The target is a dehydratase from Alphaproteobacteria.

Target sequence: MTTLRYIEDFAAGETFETGSHTPTEEEALAFARAHDPQSFHVDPAEARRHPIFQGLTLSGFHTIAITHRLIFERDIGHAWGLIGKGLDGLRWRRPVRPGDTLRVRGCVVAVAHEPGQPAGTLDVEIETLNQRDEAVMTFAVSTLVPSRIVLARKRNAA

Starting binder sequence: SRSDAVLIRYILRHIFSRDRHRRRRGWRAFRQNRRSLRRFADSFDDAEDRALYERAMAILDRIDDSGSGDSLDEEDSEALSRVAQRLLRVLER

All structures and binding effects described here are computed predictions, not measurements.

The first mutant changes binder residues in two helices, with R2K and R22D. R2, in helix 1, lies against the target's R105 and forms a salt bridge with its E127, while R22, in helix 2, pairs with the target's D88. The predicted verdict is an impaired binder. No reliable complex emerges, but D22 would put a negative charge beside D88, a plausible source of repulsion. The starting design remains the parent sequence.

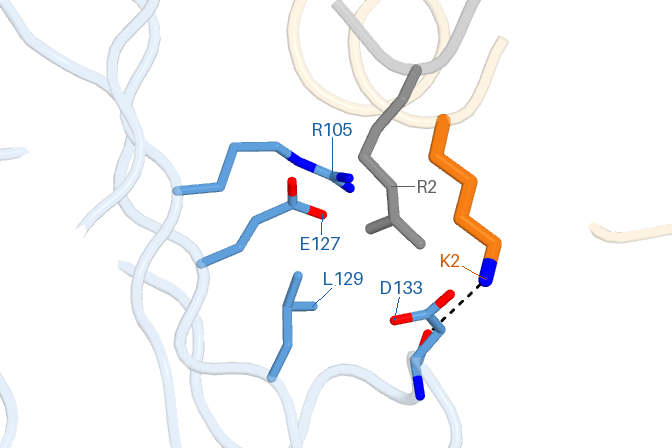
R2K near target R105 and E127, with the old side chain in gray, the new one in orange and target residues in blue. Here and below, any dashes link polar atoms that lie close in one sampled model; the discussion ignores those that don't recur across predictions.

Next come V6L and A29L. The binder's V6, in helix 1, rests against target E125 and E127, and its A29, in helix 2, against target V109. Predicted binding goes down sharply, and the binder's placement becomes uncertain. Both changes add bulk where the helices meet the target's strands, so crowding at either site could be responsible. Neither is kept.

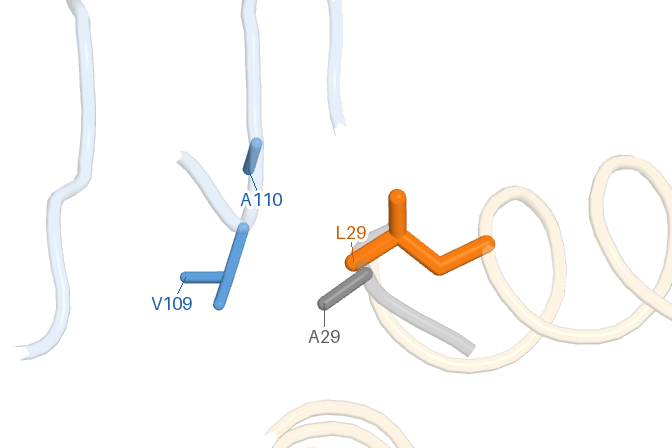
A29L with target V109 and A110.

R25H replaces a helix 2 arginine that forms salt bridges with target D88 and D123 and a hydrogen bond with target S142. As a result, predicted affinity decreases. H25 touches D123 and hydrogen bonds to it, but the salt bridges and the S142 bond are gone. Histidine is shorter and mostly neutral, so it probably cannot serve both aspartates as arginine does. The parent sequence keeps R25.

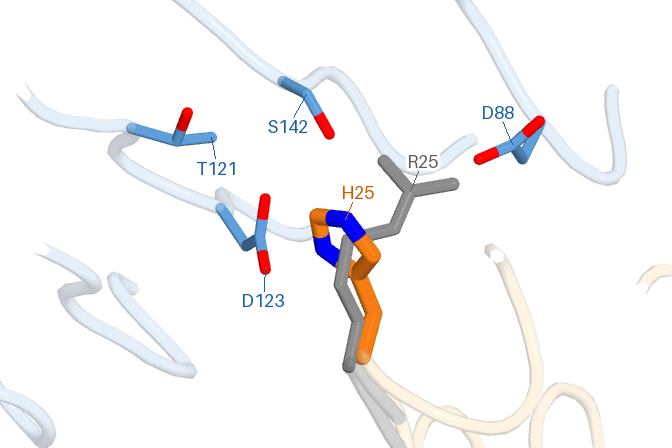
R25H with target D88, D123 and S142.

Another mutant combines R2K with R13Y, both in helix 1. The binder's R2 contacts target R105 and E127, and its R13 sits near the similarly charged target R93. This mutant's predicted affinity falls steeply. Relieving the apparent repulsion at position 13 might have seemed helpful, but there is no trustworthy structure to show what happens, and the two changes cannot be separated. Both are dropped.

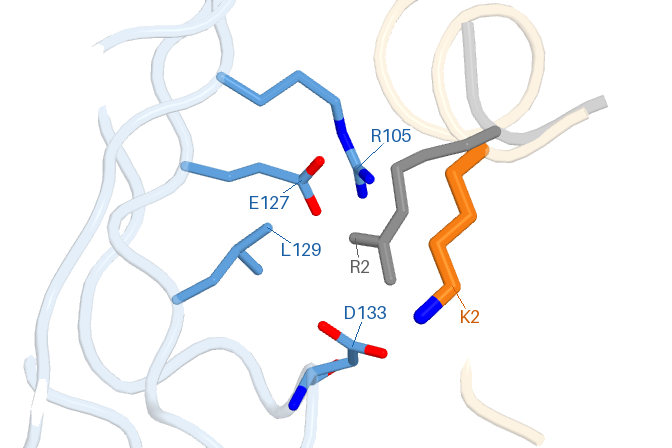
R2K with target R105, E127, L129 and D133.

R9N and R28Y replace a helix 1 arginine paired with target E127 and a helix 2 arginine lying across target A110 and A112. Following these changes, the modelled complex is much less stable, with no well-defined binding position. Asparagine cannot form the salt bridge, and a tyrosine ring may fit poorly over the two alanines, but either explanation is a guess. The parent sequence is unchanged.

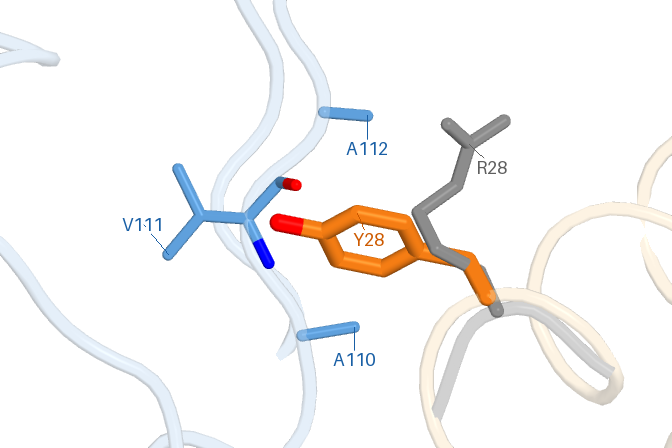
R28Y, overlaid on the parent sequence's pose, with target A110, V111 and A112.

R28N and A29S alter neighbors in helix 2 that cover target A110 and A112, and target V109, respectively. Their predicted effect on binding, relative to the parent sequence, is to reduce it. The model cannot place this mutant with confidence. Small polar side chains would likely be poor partners for this nonpolar stretch of strand, and neither is retained.

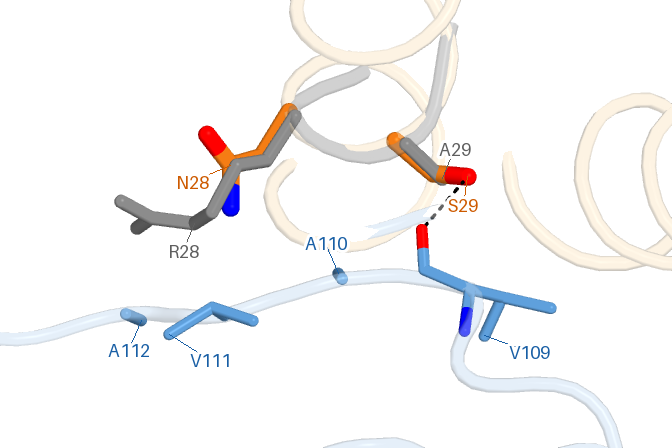
R28N and A29S with target V109, A110, V111 and A112.

R25Y returns to the binder arginine that links target D88, D123 and S142. The verdict from the prediction is a severely impaired binder, without a dependable docked structure. As with histidine, the likely problem is the loss of a long, positively charged side chain between two acids, and a bulkier ring may compound it. R25 stays.

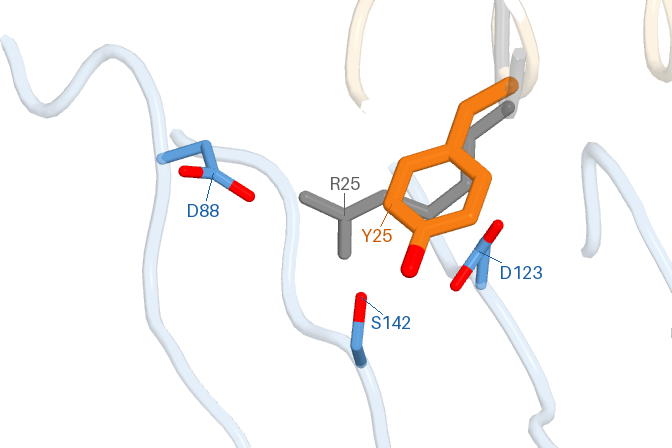
R25Y with target D88, D123 and S142.

The next mutant carries R2F and A5R in helix 1. The binder's R2 pairs with target E127 but also presses against the positive target R105, while its A5 has no consistent partner. Predicted binding goes up. F2 nestles among target T15, R105, G106, C107 and E127, and R5 makes no persistent contact. Elsewhere, binder V6 reaches target C107, binder R9 adds a salt bridge to target E125, and binder Y10 meets target D123, though binder Q32 leaves target A110. A flat, neutral ring plausibly fills the space over G106 without repelling R105, but the added charge of R5 may contribute too. This mutant becomes the parent sequence.

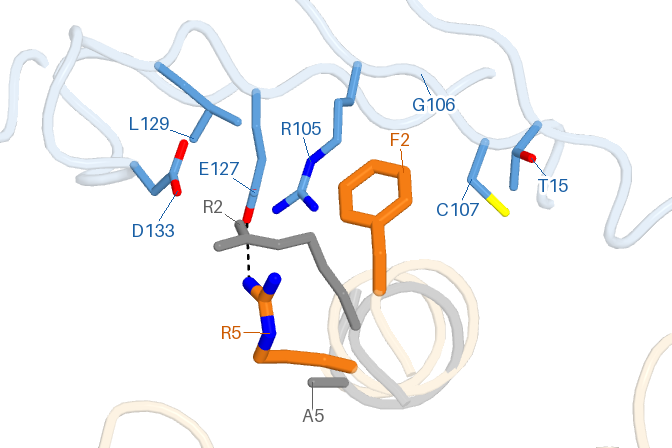
R2F and A5R with target T15, R105, G106, C107 and E127.

R9V and R28L follow. The binder's R9 now bridges target E125 and E127 while sitting near target R93, and its R28 covers target A110 and A112. With these changes, predicted affinity roughly holds. V9 has no lasting contact, and L28 keeps only A112. Binder Y10 picks up target E125 and binder Q32 picks up target A12, while binder F2 loses target T15. The R9 salt bridges appear dispensable here, perhaps because nearby R93 offsets their benefit or because leucine compensates. The parent sequence stays as it is.

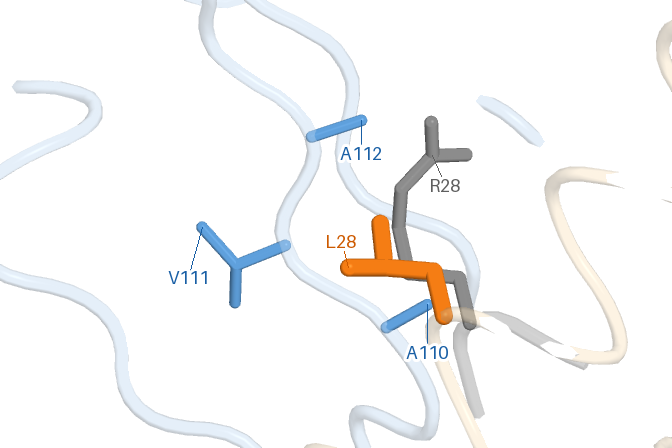
R28L with target A110, V111 and A112.

R25F and N33H both fall in helix 2. The binder's R25 engages target D88, D123 and S142, and its N33 hydrogen bonds to the backbone of target V109. The mutant's computed affinity drops greatly, and its position on the target is unresolved. Another ring in place of R25 fits the earlier losses there, although histidine may also disturb the backbone bond. Neither change is carried forward.

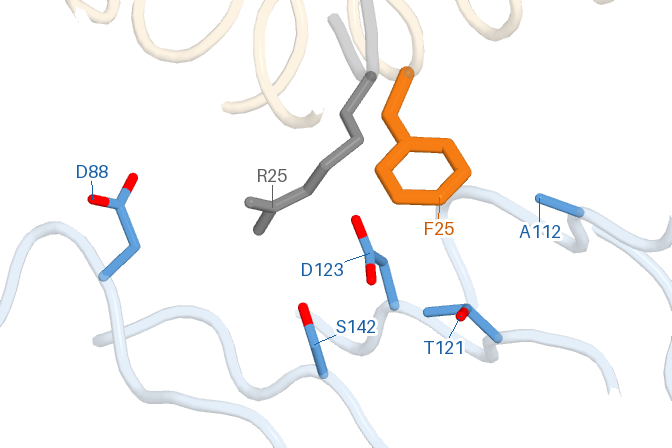
R25F with target D88, D123 and S142.

R13V shortens a helix 1 residue that, in the current parent sequence, touches target G89 and forms a salt bridge with target E125. Following the change, the predicted complex is less stable. V13 makes no regular contact with the target. Binder R25 also loses its salt bridge to target D123, while binder Q32 regains target A110. Arginine's reach and charge probably help hold this part of the interface together, and R13 is retained.

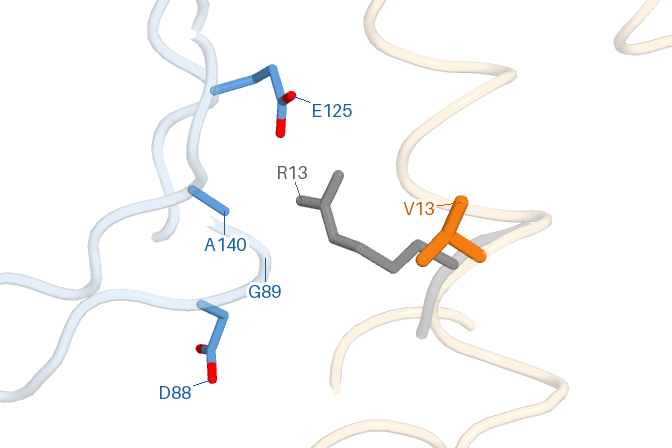
R13V with target D88, G89, E125 and A140.

R9L and R13K change the two helix 1 arginines that share target E125, with R9 also pairing with target E127 and R13 touching target G89. What this mutant does to predicted binding is reduce it. L9 finds no stable partner, K13 sits near the positive target R93 without a salt bridge, and binder Y10 loses target D123. Since an earlier mutant tolerates losing R9, this suggests that lysine is a poor substitute for R13, or that E125 needs at least one arginine. Both changes are discarded.

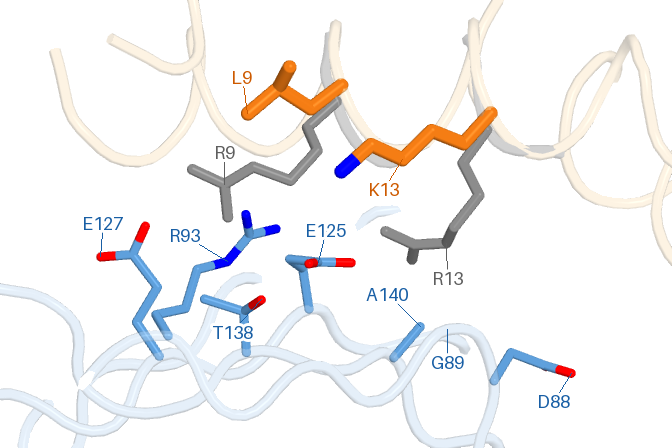
R9L and R13K with target G89, R93, E125 and E127.

D4A removes a negative charge from helix 1, at a position with no sustained target contact. The predicted verdict is an improved binder. A4 does not engage the target either, and the only addition is a contact between binder R9 and target T138. The contacts offer little explanation, though alanine may steady the helix, and a less negative binder may suit the acidic residues at this site. D4A joins the parent sequence.

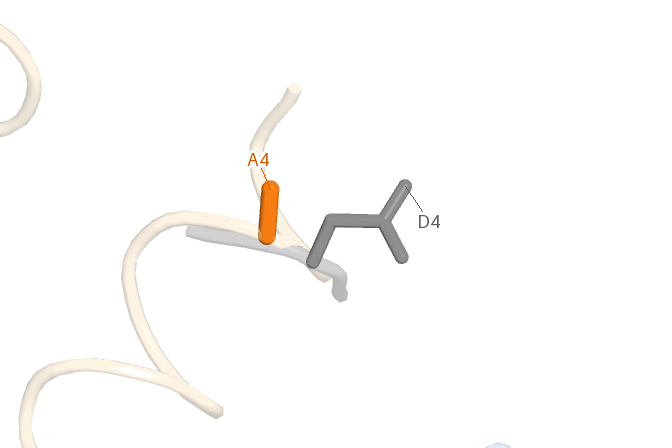
D4A, with no target residue near enough to be drawn.

F2W and S3D sit at the start of helix 1. The binder's F2 lies among target T15, R105, G106, C107 and E127, and its S3 just grazes T15. Binding is predicted to go down. W2 keeps those contacts except E127, D3 meets T15 and C107, and binder Q32 touches target A110. However, binder R5 loses a salt bridge that it makes with E127 in the parent sequence, binder R9 leaves target T138, and binder Y10 leaves target D123. The larger ring or the new acid may shift the helix. Neither is adopted.

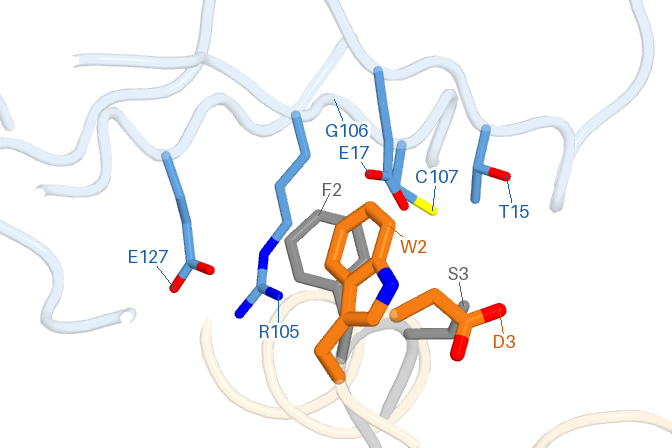
F2W and S3D with target T15, R105, G106, C107 and E127.

Y10W is paired with R22L. The binder's Y10, in helix 1, contacts target V109, D123 and A140 and hydrogen bonds to D123, while its R22 forms a salt bridge with target D88. As a result of these changes, expected affinity decreases markedly, and no convincing complex forms in the model. Tryptophan may be too large for the space, and leucine cannot pair with D88. The parent sequence keeps both original residues.

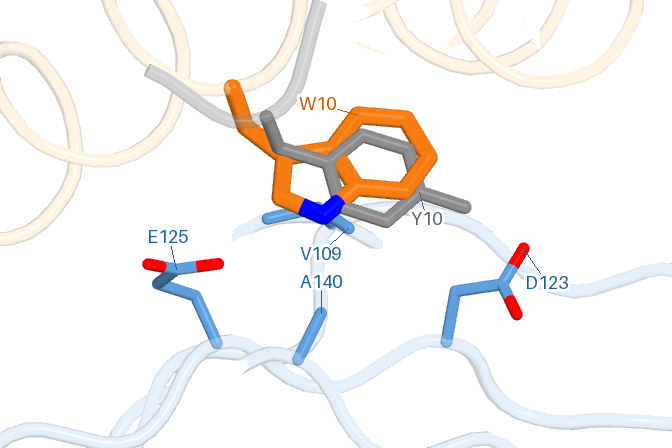
Y10W with target V109, D123, E125 and A140.

Q32V and E92W involve helices 2 and 4. The binder's Q32 touches target A12 and hydrogen bonds to the backbone of target V111, while its E92 only brushes target R93. The mutant's predicted affinity is far lower, and its binding position is uncertain. Valine's side chain cannot make the hydrogen bond, which may matter, but the effect of the tryptophan is unknown. Both changes are set aside.

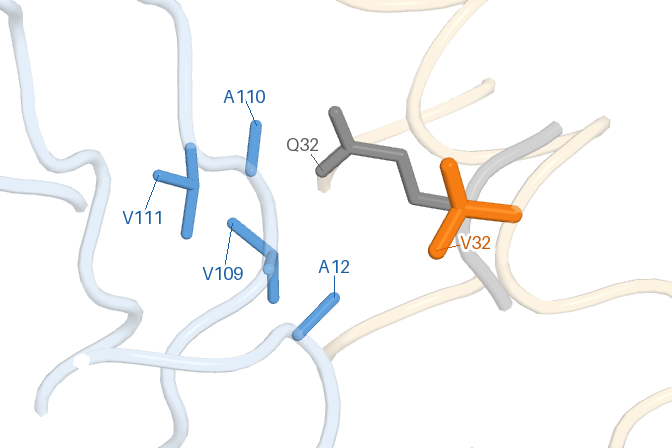
Q32V with target A12, V109, A110 and V111.

Y10F comes with L72M. The binder's Y10 lies against target V109, D123 and A140, with a hydrogen bond to D123, and its L72 is a loop residue with no regular target contact. Following these changes, the modelled complex is more stable. F10 gives up the hydrogen bond, keeps the other contacts and adds target E125, while M72 stays off the interface. A ring of this size seems to matter more than the hydroxyl, although an indirect effect of M72 cannot be excluded. This mutant becomes the parent sequence.

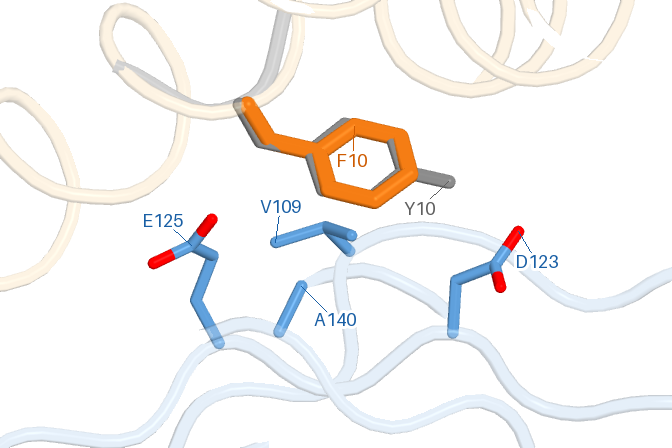
Y10F with target V109, D123, E125 and A140.

The best design overall carries R2F, D4A, A5R, Y10F and L72M. It is predicted to bind far better than the starting design, with a confidently modelled interface.

Final binder sequence: SFSARVLIRFILRHIFSRDRHRRRRGWRAFRQNRRSLRRFADSFDDAEDRALYERAMAILDRIDDSGSGDSMDEEDSEALSRVAQRLLRVLER

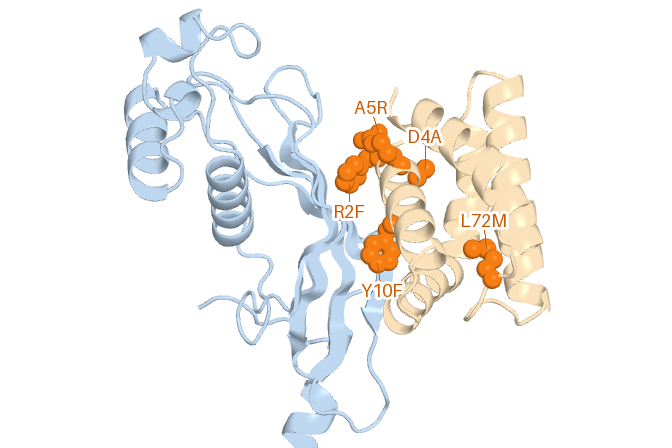
The final complex, with the target in pale blue, the binder in pale orange and the changed side chains as orange spheres.

Against this target, the predictions favor two helices laid over its strands, combining nonpolar contacts with arginines that reach its acidic residues. In helix 1, they favor phenylalanine at binder position 2, over target G106 and C107, and at position 10, over target V109 and A140, although each arrives with a second change. Mutants with tryptophan at either position fare worse, as does the one enlarging binder V6 and A29 together. Away from direct contact, alanine is preferred to aspartate at binder position 4.

The clearest charge preferences are for binder R25, between target D88 and D123, and binder R13, beside target E125. Rings at position 25 and valine at position 13 lower predicted binding. Binder R22, facing target D88, also looks worth keeping, though it is only changed in pairs, while binder R9 appears more replaceable.

Along target residues 109 to 112, the favored arrangement is a small residue at binder position 29, a side chain with some nonpolar length at 28, and the amides of binder Q32 and N33 hydrogen bonding to the target's backbone. These preferences also rest on paired changes. Overall, the predictions argue against extra bulk at close contacts, small polar residues over the nonpolar strand, and loss of positive charge beside the target's D88 and D123.